Mutating an antibody Fv against D-mannonate dehydratase

The target was D-mannonate dehydratase from Clostridium beijerinckii, possibly a single domain of it, and the site was a largely helical surface.

Target sequence: MCNLYVRKIITAITVSDYKTITVYKSKLTDEEKKLINEIASEYRKTITFAFMKDIIFNTNKTILIIE

Starting Fv: VH: QVQLVQSGAEVKKPGASVKVSCKASGYLFKFFMIHWVRQAPGQGLEWMGYIRLDDSKAEYNQKFKDRVTMTRDTSTSTVYMELSSLRSEDTAVYYCARSVTIPDFANYWGQGTLVTVSS VL: DVVMTQSPLSLPVTLGQPASISCRSSQSLLDDNGYNFLHWFQQRPGQSPRRLIYKTSKRFSGVPDRFSGSGSGTDFTLKISRVEAEDVGVYYCSQSLDDTVTFGGGTKVEIK

In silico complex, binder last:
Amino acid sequence: MCNLYVRKIITAITVSDYKTITVYKSKLTDEEKKLINEIASEYRKTITFAFMKDIIFNTNKTILIIE
Amino acid sequence: QVQLVQSGAEVKKPGASVKVSCKASGYLFKFFMIHWVRQAPGQGLEWMGYIRLDDSKAEYNQKFKDRVTMTRDTSTSTVYMELSSLRSEDTAVYYCARSVTIPDFANYWGQGTLVTVSS
Amino acid sequence: DVVMTQSPLSLPVTLGQPASISCRSSQSLLDDNGYNFLHWFQQRPGQSPRRLIYKTSKRFSGVPDRFSGSGSGTDFTLKISRVEAEDVGVYYCSQSLDDTVTFGGGTKVEIK
């Protein structure tokens, strides 16, 4: 595997039922972000690219955060 | 934009081998898997196997295991499927198709390569 | 080996009418997390196949709302609520639960 973080994200997009997936921007190259967005678009999902210091509280089951 | 461009049509005699190429334009080539699926005239789709592009590990449909070999060349972003000991039943259109994971099967398909096996 | 059986083999339909295609697997396609790994593909005349539906009922981007899927375990259905001329072609179900892929035999949809 070239990047385990990217593979984890793609698995979440293709397998889970979450509509919104939040991932950490600092762990990704520009090409990896592009691939993630392309696949998410095909699966009709929304990706949020967050900074590590901008912690997003997931207080419900509508957003999946990939660490 | 992702494109899978396959080599041109081939005519072969029984007993020969054929090697079909699939050039996968785009980025992150080694991240993907390439599946091969064939379709005999007037018939349905038949999965032949896949190759992982990061390590060249392949899984083959048991029907073809003794006759099929899948390889890749990362420097040219090209995947190859070779089928040996051809017989008339192998006449088909051969497709390559890209996936990220097995559940994400076939998000992009090549245009197909007709292989005709005749005397 | 998972065997995928489709019916009917041929489905002539009047334009604007519904169509229903059945797919049955020899084994349950339900994974440990409750997802059914059953997918649908469309192949229009002279074209490569394209994806329609994943995990039984989820449409891919660009797939019209008239396509819907249902079922669980071993019995699955693809429905087209109002068949249009562009829907002519062969429809395949497939499974991807194990490390292999298996297709159904196909159902030819045509306008009568």

The site comprised target helix residues from Val6 to Val15 and from Glu31 to Tyr43, with loop residues Met1 to Asn3, Ser16, Asp17, Arg44 and Lys45. Binder residues carry the prefix H: (heavy) or L: (light) and are numbered sequentially along each chain, while target residues have no prefix. Every structure and binding outcome was computed, and none came from experiment. Each design was made from the best one so far, called the parent.

Design 1. L:Y54L/L:F60H replaced two aromatic residues that lay against target Tyr43, with framework L:Tyr54 also hydrogen-bonding to its backbone. If these mutations were made, the prediction ran, the Fv would bind far worse, so the parent was kept. No reliable pose emerged. A poorer enclosure of Tyr43 was a plausible cause, though neither mutation could be singled out.

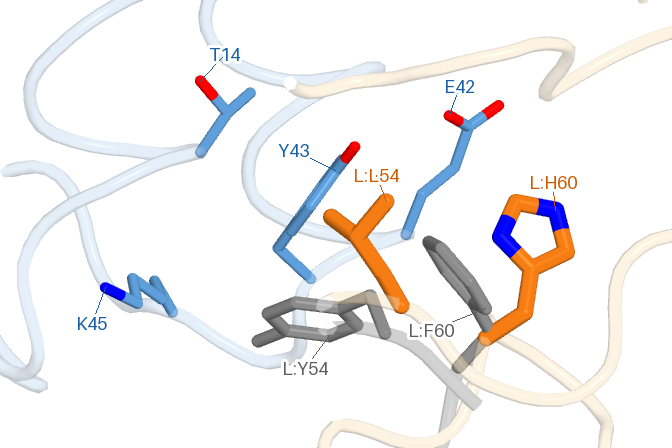
L:F60H and L:Y54L laid onto the parent's pose, with old side chains gray, new ones orange, and target Thr14, Glu42, Tyr43 and Lys45 blue. Each close-up shows one of several predicted models, with close polar atoms joined by dashes; only those that persist from model to model count as bonds in the text.

Design 2. L:Y54I/L:S61Y changed the same tyrosine along with L:Ser61, which touched Glu42 and shared a backbone hydrogen bond with it. What the pair did to predicted binding was reduce it, and the parent stayed. The complex could not be modelled with confidence. Isoleucine could not supply the tyrosine's side-chain hydrogen bond, and a large ring may have crowded Glu42.

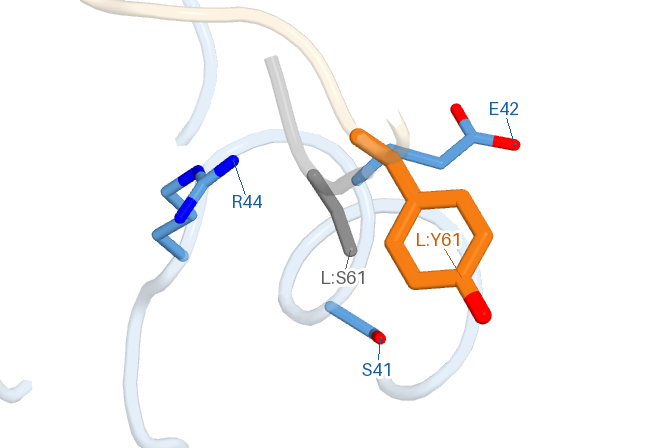
L:S61Y with target Ser41, Glu42 and Arg44.

Design 3. H:F31W/H:D54V enlarged H:Phe31, which rested on Val6, and removed the charge of H:Asp54, which had no consistent target contact. With both in place, the Fv was predicted to underperform the parent and was set aside. Its placement was too uncertain for contacts to explain the loss.

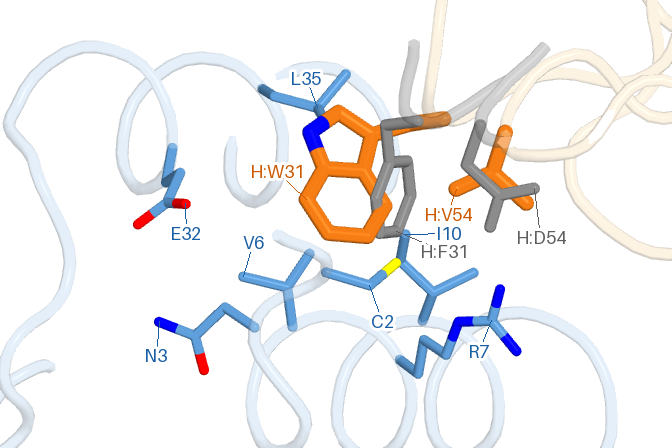
H:F31W and H:D54V with target Cys2, Asn3, Val6, Arg7, Ile10, Glu32 and Leu35.

Design 4. H:R52N/L:F60S altered H:Arg52, which lacked a stable target partner, and L:Phe60, which leaned on Tyr43. If so mutated, the Fv was expected to bind far worse, and the parent was retained. There was no dependable pose. As in design 1, a more polar residue had replaced L:Phe60, suggesting that Tyr43 needed a hydrophobic neighbour there.

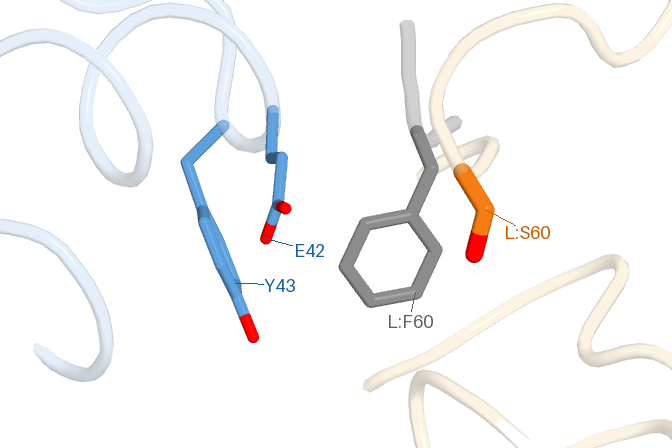
L:F60S beside target Glu42 and Tyr43.

Design 5. H:F31V/L:S61D exchanged the phenylalanine on Val6 and the serine against Glu42. The computed effect on binding was a reduction, so neither mutation was kept. No trustworthy pose was available, but valine may have covered too little nonpolar surface, and aspartate may have repelled Glu42.

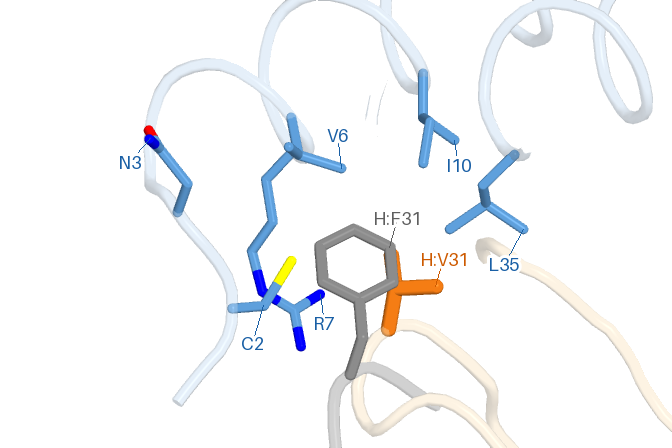
H:F31V with target Cys2, Asn3, Val6, Arg7, Ile10 and Leu35.

Design 6. H:Y27W/H:T101D changed H:Tyr27, which lay along Glu31, Lys34, Leu35 and Glu38 and hydrogen-bonded to Glu38 and the Leu35 backbone, and H:Thr101, which grazed Thr11 and Thr14. With this pair in place, modelled binding fell below that of the parent, which was kept. The pose was unresolved. Losing the tyrosine hydroxyl or bringing a charge up to the helix could each have contributed.

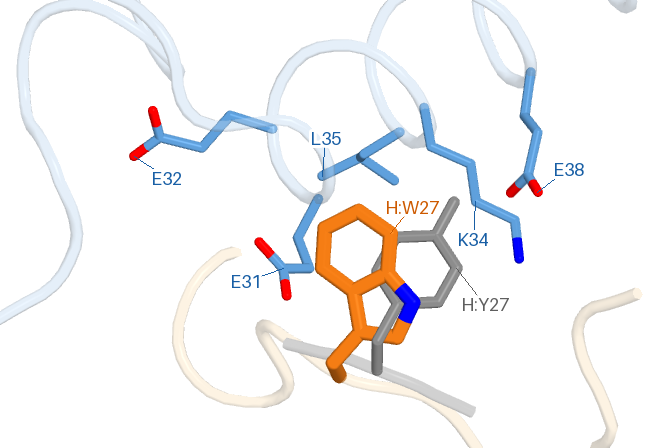
H:Y27W with target Glu31, Glu32, Lys34, Leu35 and Glu38.

Design 7. H:F31Y/L:K58R added a hydroxyl to the ring on Val6 and replaced the lysine salt-bridged to Asp17. If it carried both, the Fv was predicted to bind better, and this became the parent. H:Tyr31 contacted Cys2, Val6, Arg7, Ile10 and Leu35, and hydrogen-bonded to the Asn3 backbone and, through its own backbone, to Arg7. L:Arg58 kept the salt bridge. Elsewhere the H:Lys30 backbone bonded to Arg7 and H:Thr101 met Thr14, while H:Pro103 left Val15 and L:Lys55 lost its links to Ser16 and Asp17. Tyrosine plausibly suited a nonpolar patch edged by backbone polar groups, although its effect was not isolated.

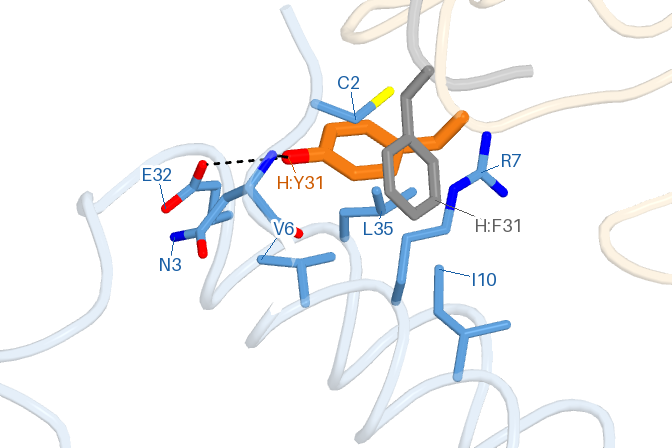
H:F31Y among target Cys2, Asn3, Val6, Arg7, Ile10, Glu32 and Leu35.

Design 8. H:Y31W/L:Y54H replaced that new tyrosine and the framework tyrosine lying on Tyr43. What this did to predicted binding was essentially nothing, and design 7 remained the parent. H:Trp31 touched Cys2, Asn3, Val6 and Leu35 without the tyrosine's hydrogen bonds, and L:His54 still met Tyr43. Both positions seemed to tolerate another aromatic ring. That cast some suspicion on H:D54V in design 3, though the backgrounds differed.

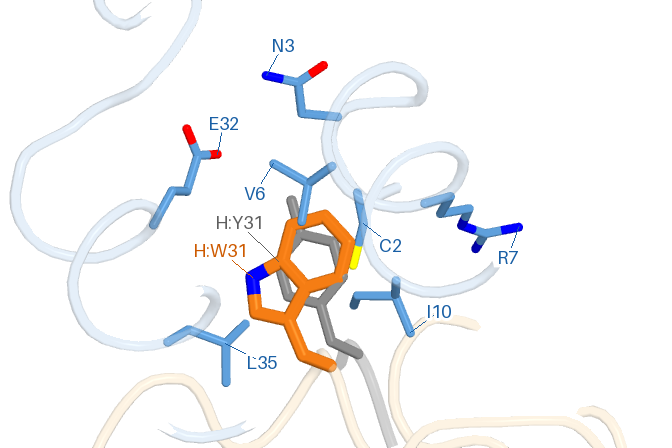
H:Y31W with target Cys2, Asn3, Val6, Arg7, Ile10, Glu32 and Leu35.

Design 9. H:F32L/H:M33Y changed neighbours in CDR-H1, where H:Phe32 touched Leu35 and H:Met33 made no lasting contact. With these in place, the Fv was predicted to outbind the parent and succeeded it. H:Leu32 had no regular target contact, and H:Tyr33 only brushed Arg7. Farther away, H:Arg98 gained a salt bridge to Glu42, H:Asn107 a hydrogen bond to Tyr43, and L:Arg58 another to the Ser16 backbone, while H:Tyr27 and H:Thr101 lost some contact. The benefit was probably indirect, perhaps a resettling of the loops.

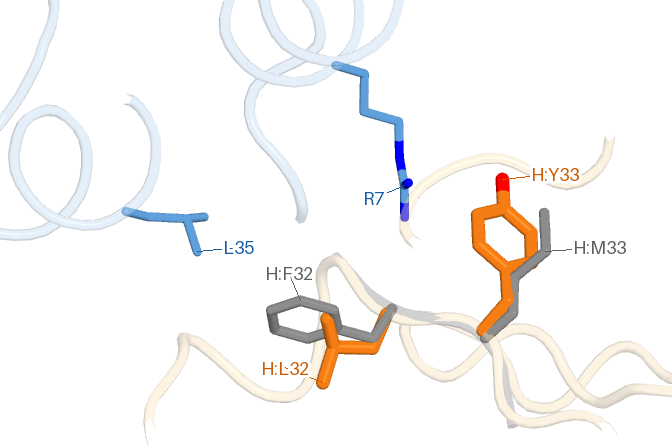
H:F32L and H:M33Y with target Arg7 and Leu35.

Design 10. H:D104L/L:R58K removed H:Asp104, which touched Thr14 and Tyr43 and hydrogen-bonded to the latter. It also reverted L:Arg58, which bridged to Asp17, bonded to the Val15 and Ser16 backbones and sat near the like-charged Lys45. If both were made, computed binding was far worse, so design 9 stayed. H:Leu104 lost steady contact, L:Lys58 kept only the salt bridge, and the bond from H:Asn107 to Tyr43 disappeared. Stripping Tyr43 of polar partners was a likely cost, alongside any from the reversion.

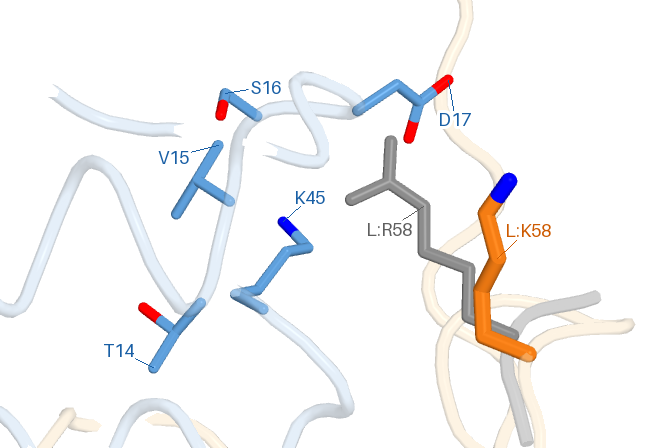
L:R58K with target Thr14, Val15, Ser16, Asp17 and Lys45.

Design 11. L:N33K/L:F60L changed L:Asn33, which had no persistent target contact, and L:Phe60, then against Glu42 and Tyr43. What the pair did to predicted binding was improve it, and it became the parent. L:Lys33 likewise found no partner, and L:Leu60 touched only Tyr43. H:Asn107 gained a hydrogen bond to Glu42 and closed against Tyr43, although H:Val100 left Tyr43, H:Tyr31 left Ile10 and L:Arg58 left Ser16. Leucine may have preserved hydrophobic cover while making room for CDR-H3, but a contribution from the lysine could not be excluded.

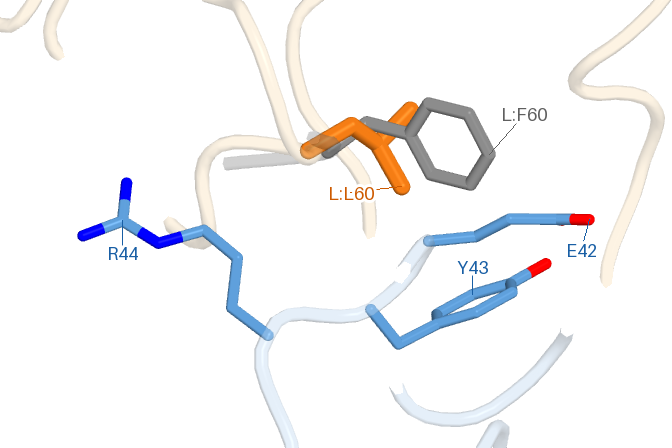
L:F60L beside target Glu42, Tyr43 and Arg44.

Design 12. H:Y31I/L:Y35I replaced two tyrosines. H:Tyr31 contacted Cys2, Val6, Arg7 and Leu35 and hydrogen-bonded to Glu32 and the Asn3 backbone, while L:Tyr35 covered Val15 and Asp17. With isoleucines in place, the Fv was predicted to fall far short of the parent and was dropped. H:Ile31 reached Cys2, Ile10 and Leu35 without hydrogen bonds, L:Ile35 kept only Val15, and neighbouring CDR-H1 contacts were lost. Branched aliphatic side chains apparently lacked the reach and polar tip of tyrosine at one or both positions.

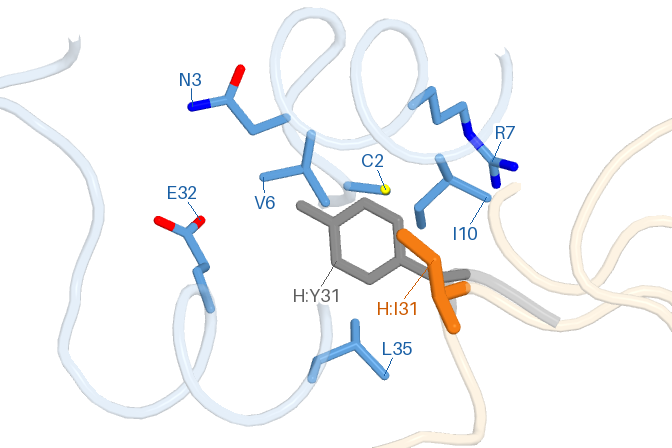
H:Y31I with target Cys2, Asn3, Val6, Arg7, Ile10, Glu32 and Leu35.

Design 13. L:F37K/L:L60W exchanged the phenylalanine on Val15 and the leucine on Tyr43. If these were introduced, the Fv was expected to bind far worse, and the parent was unchanged. L:Lys37 no longer held Val15. L:Trp60 touched Glu42 and Tyr43, but H:Asn107 lost the contacts gained in design 11. A charge was probably a poor partner for valine, and the bulky indole may have displaced CDR-H3.

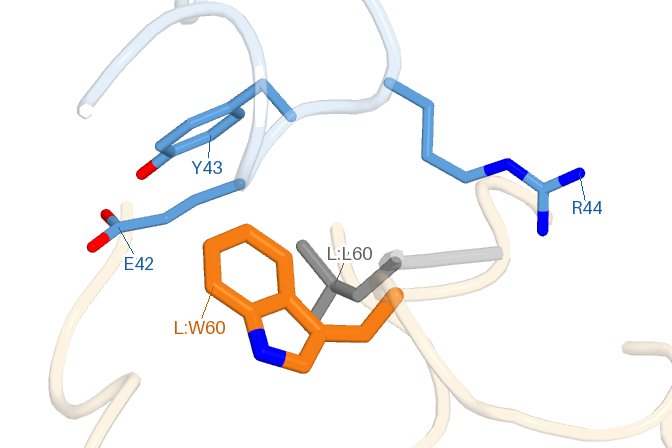
L:L60W with target Glu42, Tyr43 and Arg44.

Design 14. H:Y31S/H:R52L removed the ring spanning Cys2, Val6, Arg7 and Leu35, and an arginine that only skimmed Arg7. The effect on modelled binding was a large reduction, so design 11 was kept. H:Ser31 made only glancing contact with Leu35, H:Leu52 stayed marginal, and H:Lys30 lost interactions with Met1, Cys2 and Arg7. The missing ring seemed the likelier cause, although design 4 had also replaced H:Arg52 and fared badly.

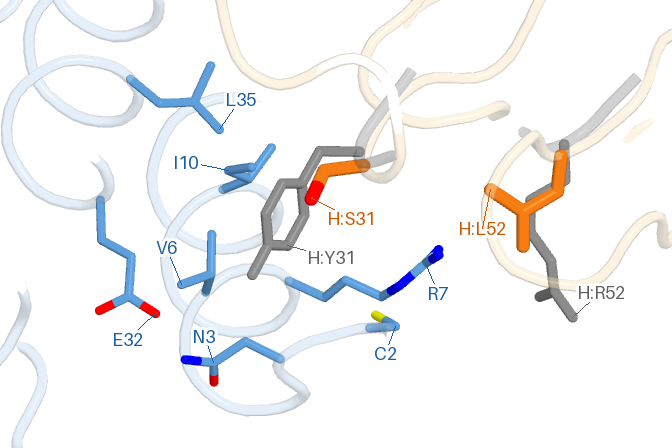
H:Y31S and H:R52L with target Cys2, Asn3, Val6, Arg7, Ile10, Glu32 and Leu35.

Design 15. H:P103L/L:L60V changed a CDR-H3 proline, by then without steady target contact, and shortened the leucine against Tyr43. With both in place, the Fv was computed to underperform the parent and was not carried forward. H:Leu103 gained no contact, and L:Val60 left Tyr43, merely grazing Glu42 and Arg44. H:Val100 returned to Tyr43, but H:Asn107 no longer pressed against it. Valine was probably too short, and losing proline may also have loosened the loop.

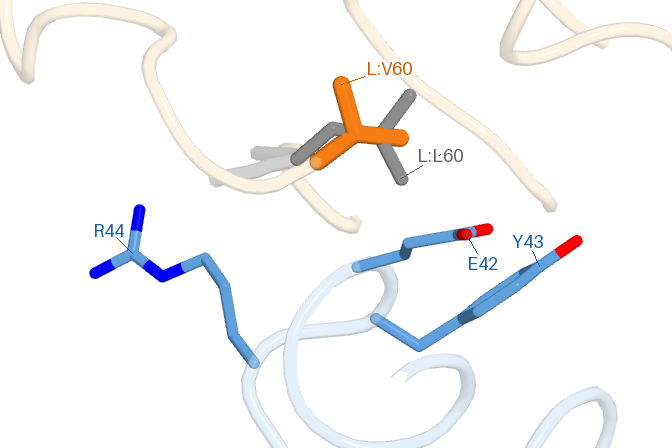
L:L60V with target Glu42, Tyr43 and Arg44.

Design 16. H:T101I/H:N107Q altered H:Thr101, which touched Ile10 and Thr11 and hydrogen-bonded to Thr14, and H:Asn107, which bonded to Glu42 and Tyr43 and lay against the latter. If both were changed, predicted binding was far worse, and the parent stood. H:Ile101 touched Thr11 and Thr14 and H:Gln107 touched Glu42, but neither formed hydrogen bonds, and L:Lys55 no longer rested on Val15. These polar contacts seemed to depend on a hydroxyl in the first position and an amide of the right length in the second.

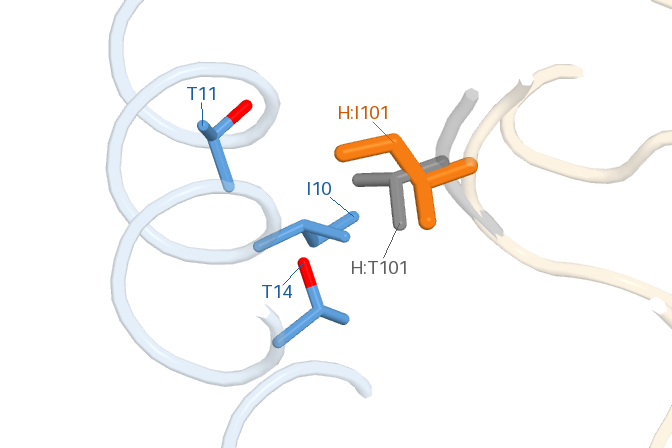
H:T101I with target Ile10, Thr11 and Thr14.

Design 11 was the best overall, carrying H:F31Y/H:F32L/H:M33Y/L:N33K/L:K58R/L:F60L. It was predicted to bind far better than the starting Fv, and its interface was modelled with confidence.

Final Fv: VH: QVQLVQSGAEVKKPGASVKVSCKASGYLFKYLYIHWVRQAPGQGLEWMGYIRLDDSKAEYNQKFKDRVTMTRDTSTSTVYMELSSLRSEDTAVYYCARSVTIPDFANYWGQGTLVTVSS VL: DVVMTQSPLSLPVTLGQPASISCRSSQSLLDDKGYNFLHWFQQRPGQSPRRLIYKTSRRLSGVPDRFSGSGSGTDFTLKISRVEAEDVGVYYCSQSLDDTVTFGGGTKVEIK

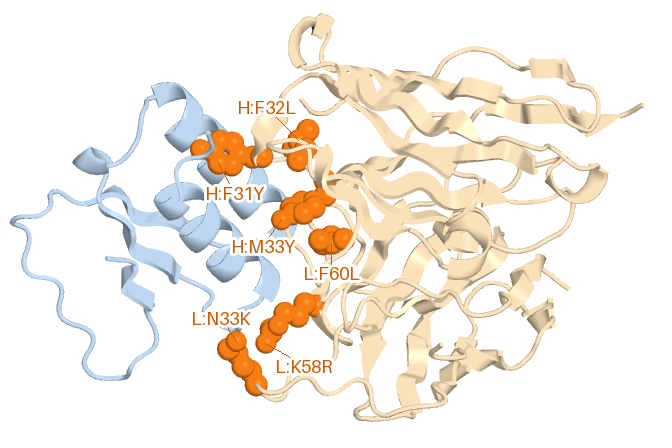
The whole final complex, with the target pale blue, the binder pale orange and side chains that differ from the start as orange spheres.

Mutations always came in pairs, so preferences at single positions remained inferences. Around target Glu42 and Tyr43, the predictions favored close packing combined with well-placed polar groups. H:Asp104, H:Asn107 and L:Arg51 hydrogen-bonded to Tyr43, H:Arg98 paired with Glu42, and the small L:Ser61 met its backbone. An aromatic ring at L:54 and a medium-sized hydrophobic residue at L:60, preferably leucine, covered Tyr43.

On the patch formed by Cys2, Val6 and Leu35, the predictions favored an aromatic residue at H:31, either tyrosine or apparently tryptophan, with H:Leu32 and H:Tyr33 helping indirectly. H:Tyr27 and H:Leu28 also lay on Leu35, and H:Asp54 paired with Arg7. H:Val100 covered Ile10, H:Thr101 offered Thr14 a hydroxyl, L:Tyr35 and L:Phe37 set rings against Val15, and the basic L:Lys55 and L:Arg58 met Asp17.

The predictions disfavored designs with small or aliphatic residues at H:31, aliphatic ones at L:54, polar, shorter or much bulkier ones at L:60, or bulk or negative charge at L:61. They also went against designs that removed the rings over Val15 or the hydrogen-bonding side chains of CDR-H3, even when one of the changes looked conservative.